Side-chain changes in a minibinder against a ThiS family protein

A phenylalanine on a strand of the ThiS family protein from Moorella thermoacetica marked the site studied here. Leucine, valine and isoleucine side chains accompanied it, as did several arginines. A helical minibinder of 75 residues was varied against this surface, each candidate being made from, and compared with, the best design so far, called the working design. Every structure was predicted and every outcome inferred from those predictions, with nothing measured.

Target sequence: MTTIKVQYFGVPRLLTGKARDVFSFPGDGVTLEAILARIGEAYGPQVLRECRRYLIVAHDPHTGRQHRVSPGAEGCLLSNGWTLQFITPITGG

Starting binder: VSRRERWEAMFRAKSRRMTSNERVTFFAYAMYRTVADDAEDFPEDEKLSDAQMAGLITLMIEEAADQYAEWRRRQ

A model of the two together, with the target as the first chain:
């Protein structure tokens, strides 16, 4: 079982109406695409399309490491307890 | 006039009265405050540490730098 916490900053927060989410997946590890699919199920295809455009950051609480992750990138696997953060710039357009 | 155009016009008007150092300080503070304010709603075990906050701000700056480099290549 892999549980991922999600945090929304700025526009992602407005679009989802939520500050955070918690998603659980079977197995050891989960792909970014699987997490994005859950967001699409929860908030619809338009919100999913916008979330795929945002800066997305993965945080590993064991090591403290943070790094950008990109939709469609191969081999992006998140482990149990990691946090995924969705962030936009202050101004939209 | 779009919301972005109105924002840019207001921003230019306010920053016209600032030195370069003042603009840099203001924008860094605004960036920090935006992330910090949104993070106040998180449960205690999801609060951002100072290190997480700094790392997130760094990644936002790196994203902006990448976008600027791309813009320059297309000039």
């Amino acid at each position: 079982m892999t549980t991922i916490k999600v945090q929304y900053f700025g526009v992602p927060r407005l679009l989802t109406g939520k500050a955070r989410d918690v998603f659980s997946f079977p197995g050891d590890g989960v792909t970014l695409e699987a997490i994005l699919a859950r967001i699409g199920e929860a908030y619809g295809p338009q919100v999913l399309r916008e979330c795929r455009r945002y800066l997305i950051v993965a945080h590993d609480p064991h090591t403290g490491r943070q790094h950008r992750v990109s939709p469609g990138a191969e081999g992006c696997l998140l482990s149990n307890g990691w946090t995924l953060q969705f962030i936009t710039p202050i101004t939209g357009g | 006039v779009s919301r972005r155009e109105r924002w840019e016009a207001m921003f230019r008007a306010k920053s016209r009265r600032m030195t370069s150092n003042e603009r840099v300080t203001f924008f860094a503070y605004a960036m920090y405050r935006t992330v910090a304010d949104d993070a106040e709603d998180f449960p205690e075990d999801e609060k951002l540490s100072d290190a997480q906050m700094a790392g997130l701000i760094t990644l936002m700056i790196e994203e902006a730098a990448d976008q600027y480099a791309e813009w320059r290549r297309r000039q």

In the starting model, Val35 and Asp38 of the binder's second helix lay against target Phe9. The following loop ran past target Lys5, Gln7 and Arg20, and the third helix covered target Leu55, Val57 and Ile87.

The first candidate changed binder Phe42 to Thr in the loop and Leu56 to Thr in the third helix, and it ranked far lower. Phe42 had rested on target Gln7, Phe9 and Ala19, and Leu56 on target Phe9, Val57, Gln85 and Ile87. The binder could no longer be placed reliably, perhaps because small, polar threonines covered this largely nonpolar surface poorly.

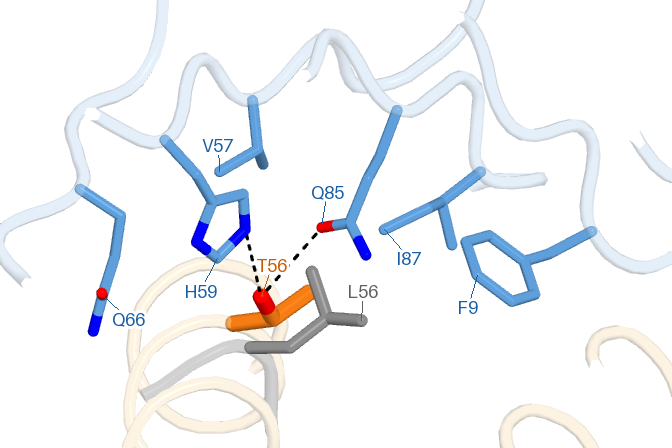
Binder Leu56 to Thr, with the old side chain gray, the new one orange and target residues, including Phe9, Val57 and Ile87, blue. In every panel, a dashed line is a polar contact in that particular model; the text goes by what most predictions agree on, which may be fewer bonds.

Changing Asp45 to Arg in the binder's loop also gave a far lower rank. The aspartate had formed a salt bridge with target Lys5, whereas the variant had no dependable predicted position. Repulsion between the arginine and that lysine was a plausible cause.

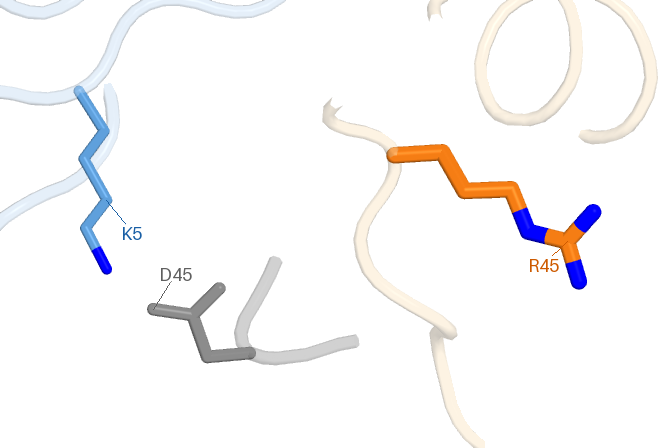
Binder Asp45 to Arg beside target Lys5, with the variant laid onto the earlier pose.

The next candidate combined Asp38 to Ile in the second helix with Leu59 to His in the third, and it ranked far below the working design. Asp38 had touched target Phe9 and Arg13 and hydrogen-bonded to the backbone of target Gly10, while Leu59 had met target Val57, Gln66 and His67. No trustworthy complex emerged. Isoleucine's side chain cannot hydrogen-bond and histidine is more polar than leucine, so either could have been responsible.

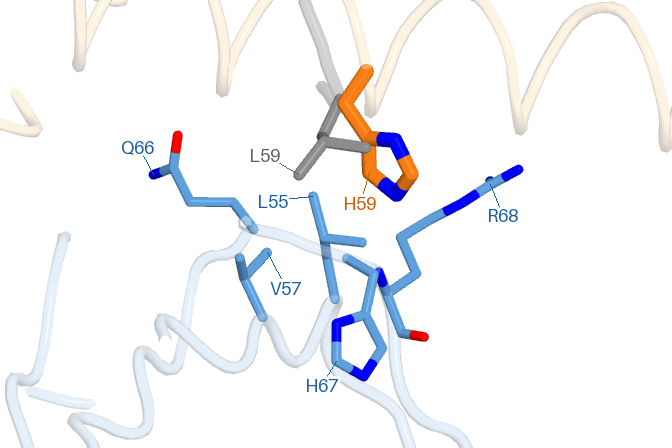
Binder Leu59 to His, superimposed on the earlier pose near target Val57, Gln66 and His67.

With Phe27 to Tyr in the second helix and Phe42 to Met in the loop, the binder ranked higher, and both changes were carried forward. Position 27 had no lasting target contact in either form, and Met42 met target Gln7, Phe9 and Ala19 as the phenylalanine had. Binder Gln52 lost target His59, and binder Leu56 lost target Phe9. Flexible, nonpolar methionine may have fitted better, but the contacts did not explain the gain or assign it to either change.

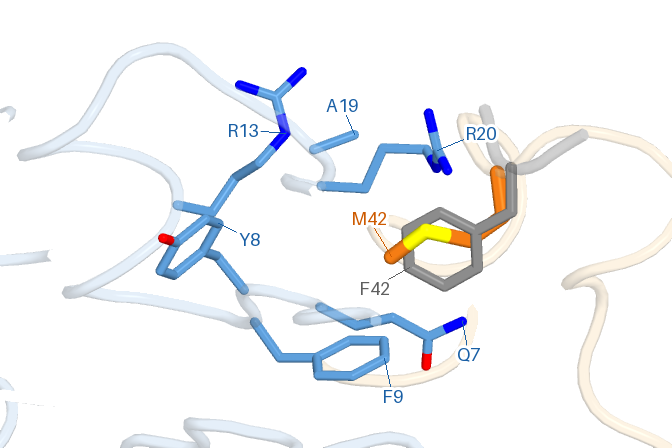
Binder Phe42 to Met among target Gln7, Phe9 and Ala19.

Phe26 to Tyr, in the binder's second helix, left the rank about the same and was not kept. Neither ring engaged the target consistently, and a new hydrogen bond from binder Gln67 to the backbone of target Arg53 brought no evident benefit.

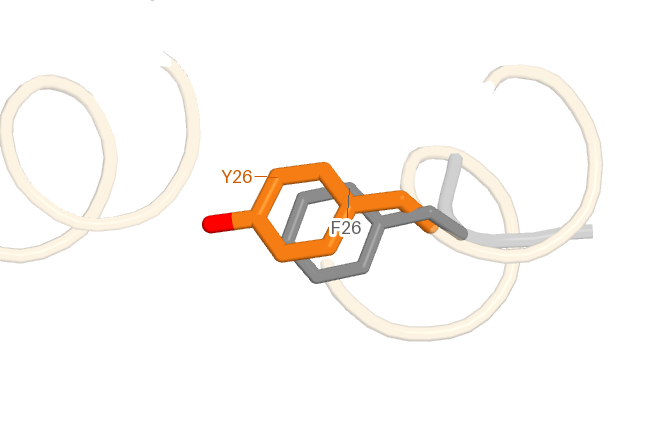
Binder Phe26 to Tyr, with no target residue close enough to draw.

A change of Glu46 to Lys in the loop ranked far lower. The glutamate had lain along target Lys5 and Arg20, forming a salt bridge with the latter and a backbone hydrogen bond with target Gln7. The prediction no longer settled on a pose, probably because lysine brought positive charge to an already positive patch.

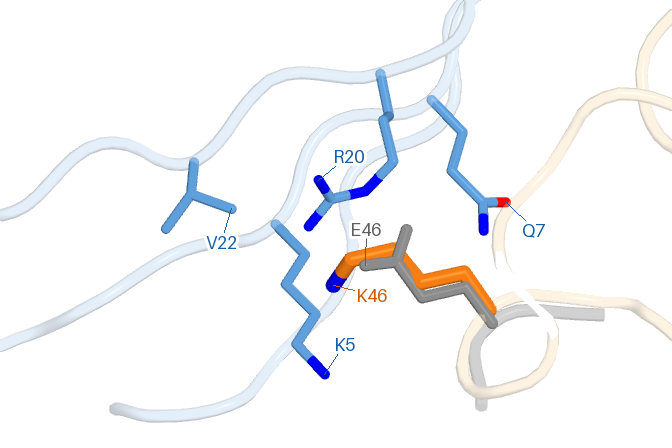
Binder Glu46 to Lys, overlaid on the earlier pose with target Lys5, Gln7 and Arg20.

Arg4 to Trp in the first helix, together with Glu63 to Ile in the third, lowered the rank sharply. Arg4 had only grazed target Leu14 and Ile90, and tryptophan found no regular partner. Ile63 still touched target Leu55 but replaced the salt bridge to target Arg68 with simple contact. Binder Gln52 regained target His59, while binder Leu59 lost target Gln66 and Arg68, and binder Met60 lost target Leu55. The branched isoleucine may have unsettled its neighbours, although the tryptophan could not be ruled out.

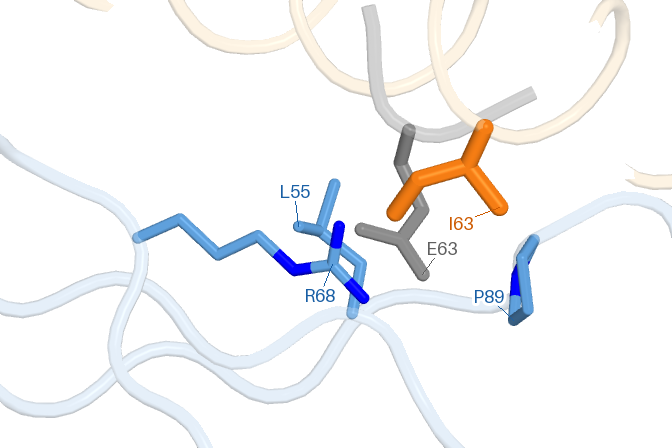
Binder Glu63 to Ile with target Leu55, Arg68 and Pro89.

The candidate carrying Leu56 to Met and Asp66 to Glu, both in the third helix, ranked far lower. Met56 kept target Gln85 and Ile87 but exchanged Val57 for Phe9, and Glu66 preserved the salt bridge to target Arg68. Leaving Val57 may have mattered, but such modest differences did not readily explain so large a fall.

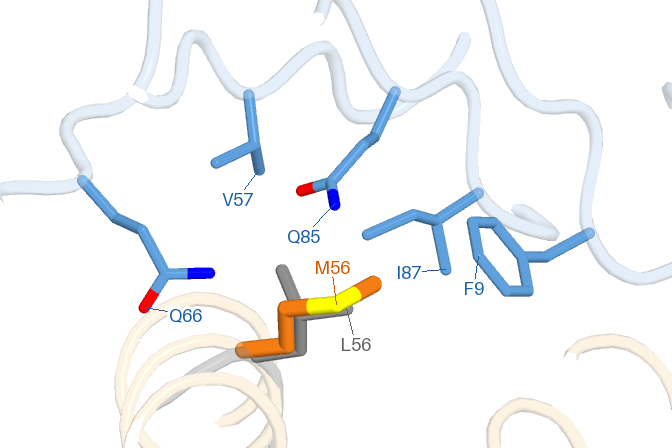
Binder Leu56 to Met among target Phe9, Val57, Gln85 and Ile87.

Pairing Leu59 to Ala with Asp66 to Glu likewise put the binder far lower. Leu59 had reached target Val57, Gln66 and Arg68, whereas alanine touched only Arg68. Glu66 held its salt bridge, but the pose shifted and binder Glu63 lost its own bridge to that arginine. Alanine was probably too short to keep the third helix seated, though it was not tested alone.

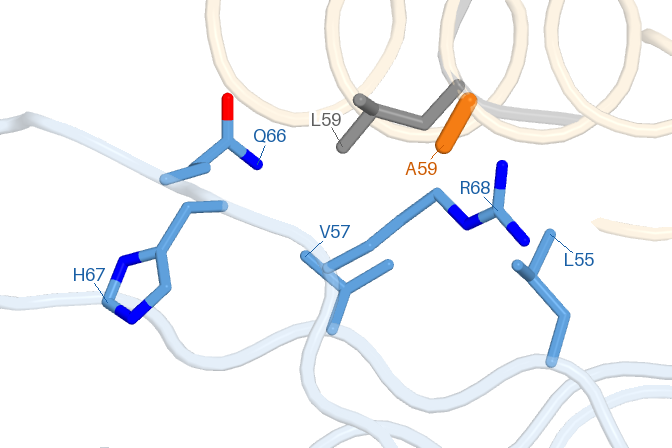
Binder Leu59 to Ala near target Val57, Gln66 and Arg68.

Leu59 to Val and Glu63 to Asn, made together, ranked far below the working design. Valine retained target Val57 and Arg68 but not Gln66. Asn63 stayed against target Leu55 and traded the Arg68 salt bridge for a hydrogen bond to the backbone of target Ile90. The binder again moved, and its Asp66 lost the bridge to target Arg68. This was consistent with a need for leucine's reach at position 59, without proving it.

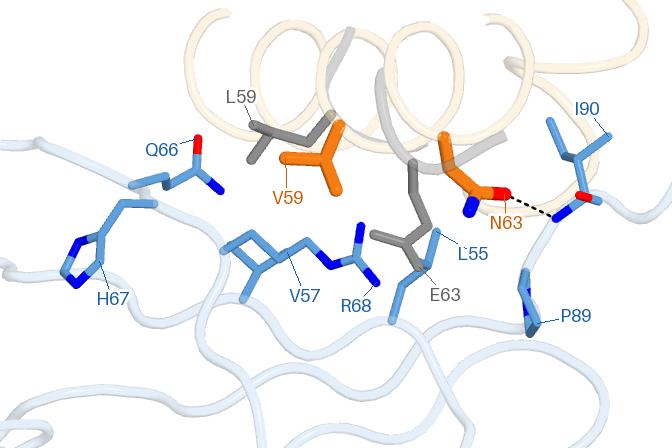
Binder Leu59 to Val and Glu63 to Asn with target Leu55, Val57, Arg68 and Ile90.

Ile61 to Leu and Glu63 to Phe, both in the third helix, ranked higher and passed into the working design. Position 61 stayed out of regular contact. Phe63 gave up the salt bridge but lay against target Tyr54 as well as Leu55 and Arg68. An aromatic ring can cover nonpolar surface and stack against arginine, which made Phe63 the likelier contributor, although it was not isolated. Elsewhere, binder Arg4 met the like-charged target Arg53 and binder Trp7 hydrogen-bonded to the backbone of target Pro89. In the loop, Met42 let go of target Ala19, and Glu46 of target Lys5 and Gln7.

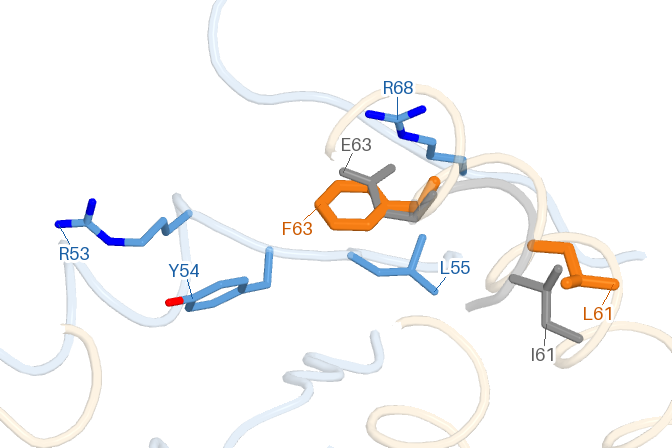
Binder Glu63 to Phe and Ile61 to Leu with target Arg53, Tyr54, Leu55 and Arg68.

In the second helix, Thr34 to Met with Val35 to Ile ranked far lower. Thr34 had nestled against target Gly10, Pro89, Ile90 and Thr91 and hydrogen-bonded to the backbone of target Thr88. Methionine replaced all of this with contact to target Phe9, while Ile35 kept Phe9 but lost target Ile87. The space appeared to suit smaller side chains, including a hydroxyl able to reach the backbone.

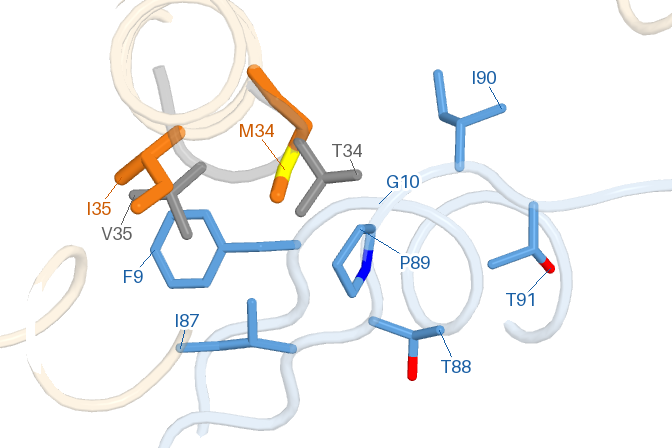
Binder Thr34 to Met and Val35 to Ile near target Phe9, Ile87, Thr88 and Pro89.

A far lower rank also followed Ala30 to Phe with Asp38 to Tyr in the same helix. Phe30 added target Thr91 to alanine's contact with Pro89. Tyr38 spread over target Phe9, Gly10, Arg13, Leu14 and Ile90 and kept the backbone hydrogen bond to Arg13, but lost aspartate's salt bridge there and its hydrogen bond to Gly10. Broader contact apparently did not replace these polar interactions, though bulk at position 30 may also have hurt.

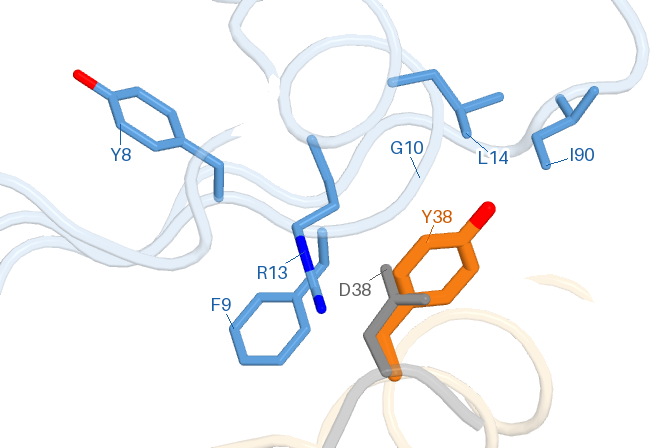
Binder Asp38 to Tyr among target Phe9, Gly10, Arg13 and Leu14.

The candidate with Asp41 to Arg in the second helix and Asp66 to Pro in the third ranked about level with the working design, which was retained. Arg41 put a like charge beside target Arg13 where there had been a salt bridge, and Pro66 abandoned the bridge to target Arg68. The contacts did not explain this tolerance; possibly both bridges were exposed to solvent and contributed little.

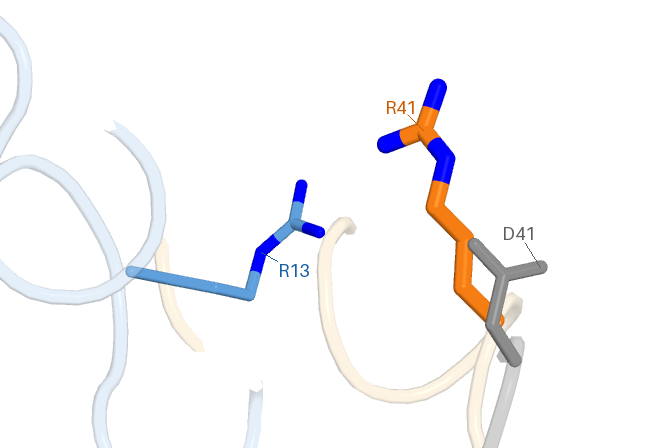
Binder Asp41 to Arg beside target Arg13.

Phe26 to Tyr, repeated on the newer working design, again made little difference to the rank and was set aside. The position still had no consistent partner, and binder Met31 lost target Thr88 without apparent cost.

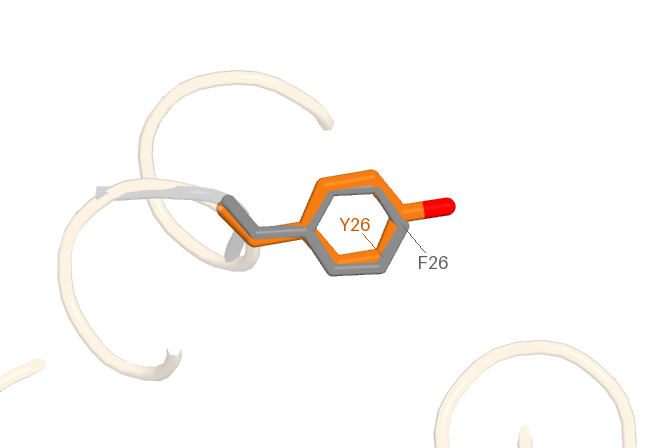
Binder Phe26 to Tyr, too far from the target for any of its residues to be drawn.

Thr58 to Asp, in the third helix, ranked higher and was kept. Neither residue held a contact with the target, so the gain had no direct explanation. Binder Thr34 settled against target Thr88, binder Arg3 left target Leu14, and binder Arg4 moved away from target Arg53. The added negative charge may have complemented the arginine-rich site from a distance.

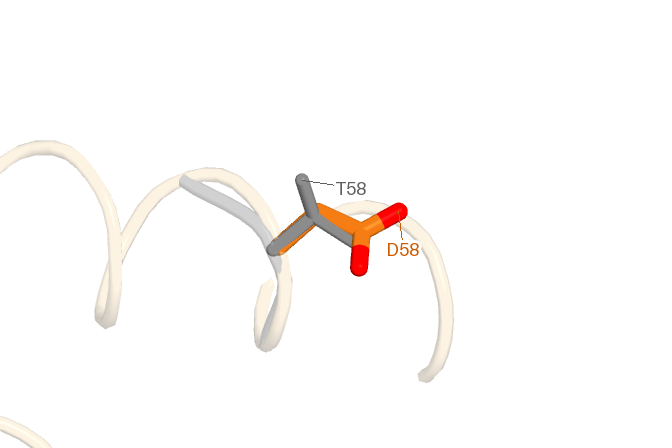
Binder Thr58 to Asp, with no target residue near enough to show.

This candidate was the best overall, ranking far higher than the start with a confidently predicted interface. It carried Phe27 to Tyr, Phe42 to Met, Thr58 to Asp, Ile61 to Leu and Glu63 to Phe.

Final binder: VSRRERWEAMFRAKSRRMTSNERVTFYAYAMYRTVADDAEDMPEDEKLSDAQMAGLIDLMLEFAADQYAEWRRRQ

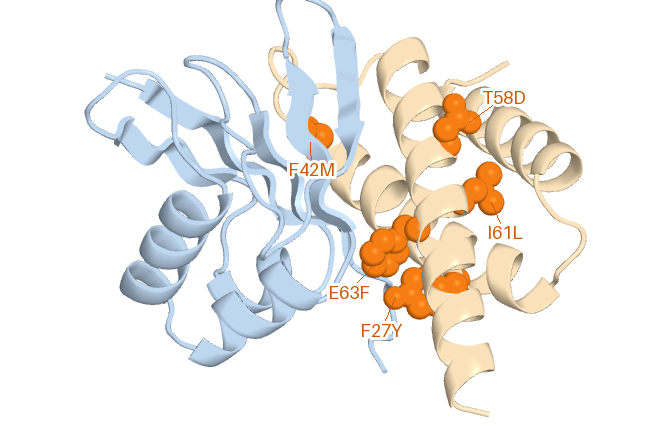
The whole final complex, with the target pale blue, the binder pale orange and side chains that differ from the start as orange spheres.

The predictions favored a binder that covered target Phe9, Leu55, Val57 and Ile87 with closely fitting nonpolar side chains: Met31 and Val35 in the second helix, Met42 in the loop, and Leu56, Leu59 and Met60 in the third helix, with an aromatic residue at 63 against target Tyr54 and Arg68. They also favored small polar residues, binder Thr34 and Asp38, where the target's backbone offered hydrogen bonds, and acids at binder positions 38 and 46 facing target Arg13 and Arg20. An acid at 58 helped without direct contact, while the salt bridges from 41 and 66 appeared dispensable.

The models argued most directly against positive charge at binder positions 45 and 46. On the less certain evidence of paired changes, they also disfavored smaller or more polar residues at 42, 56 and 59, methionine at 56, isoleucine or asparagine at 63, and added bulk at 30, 34, 35 and 38.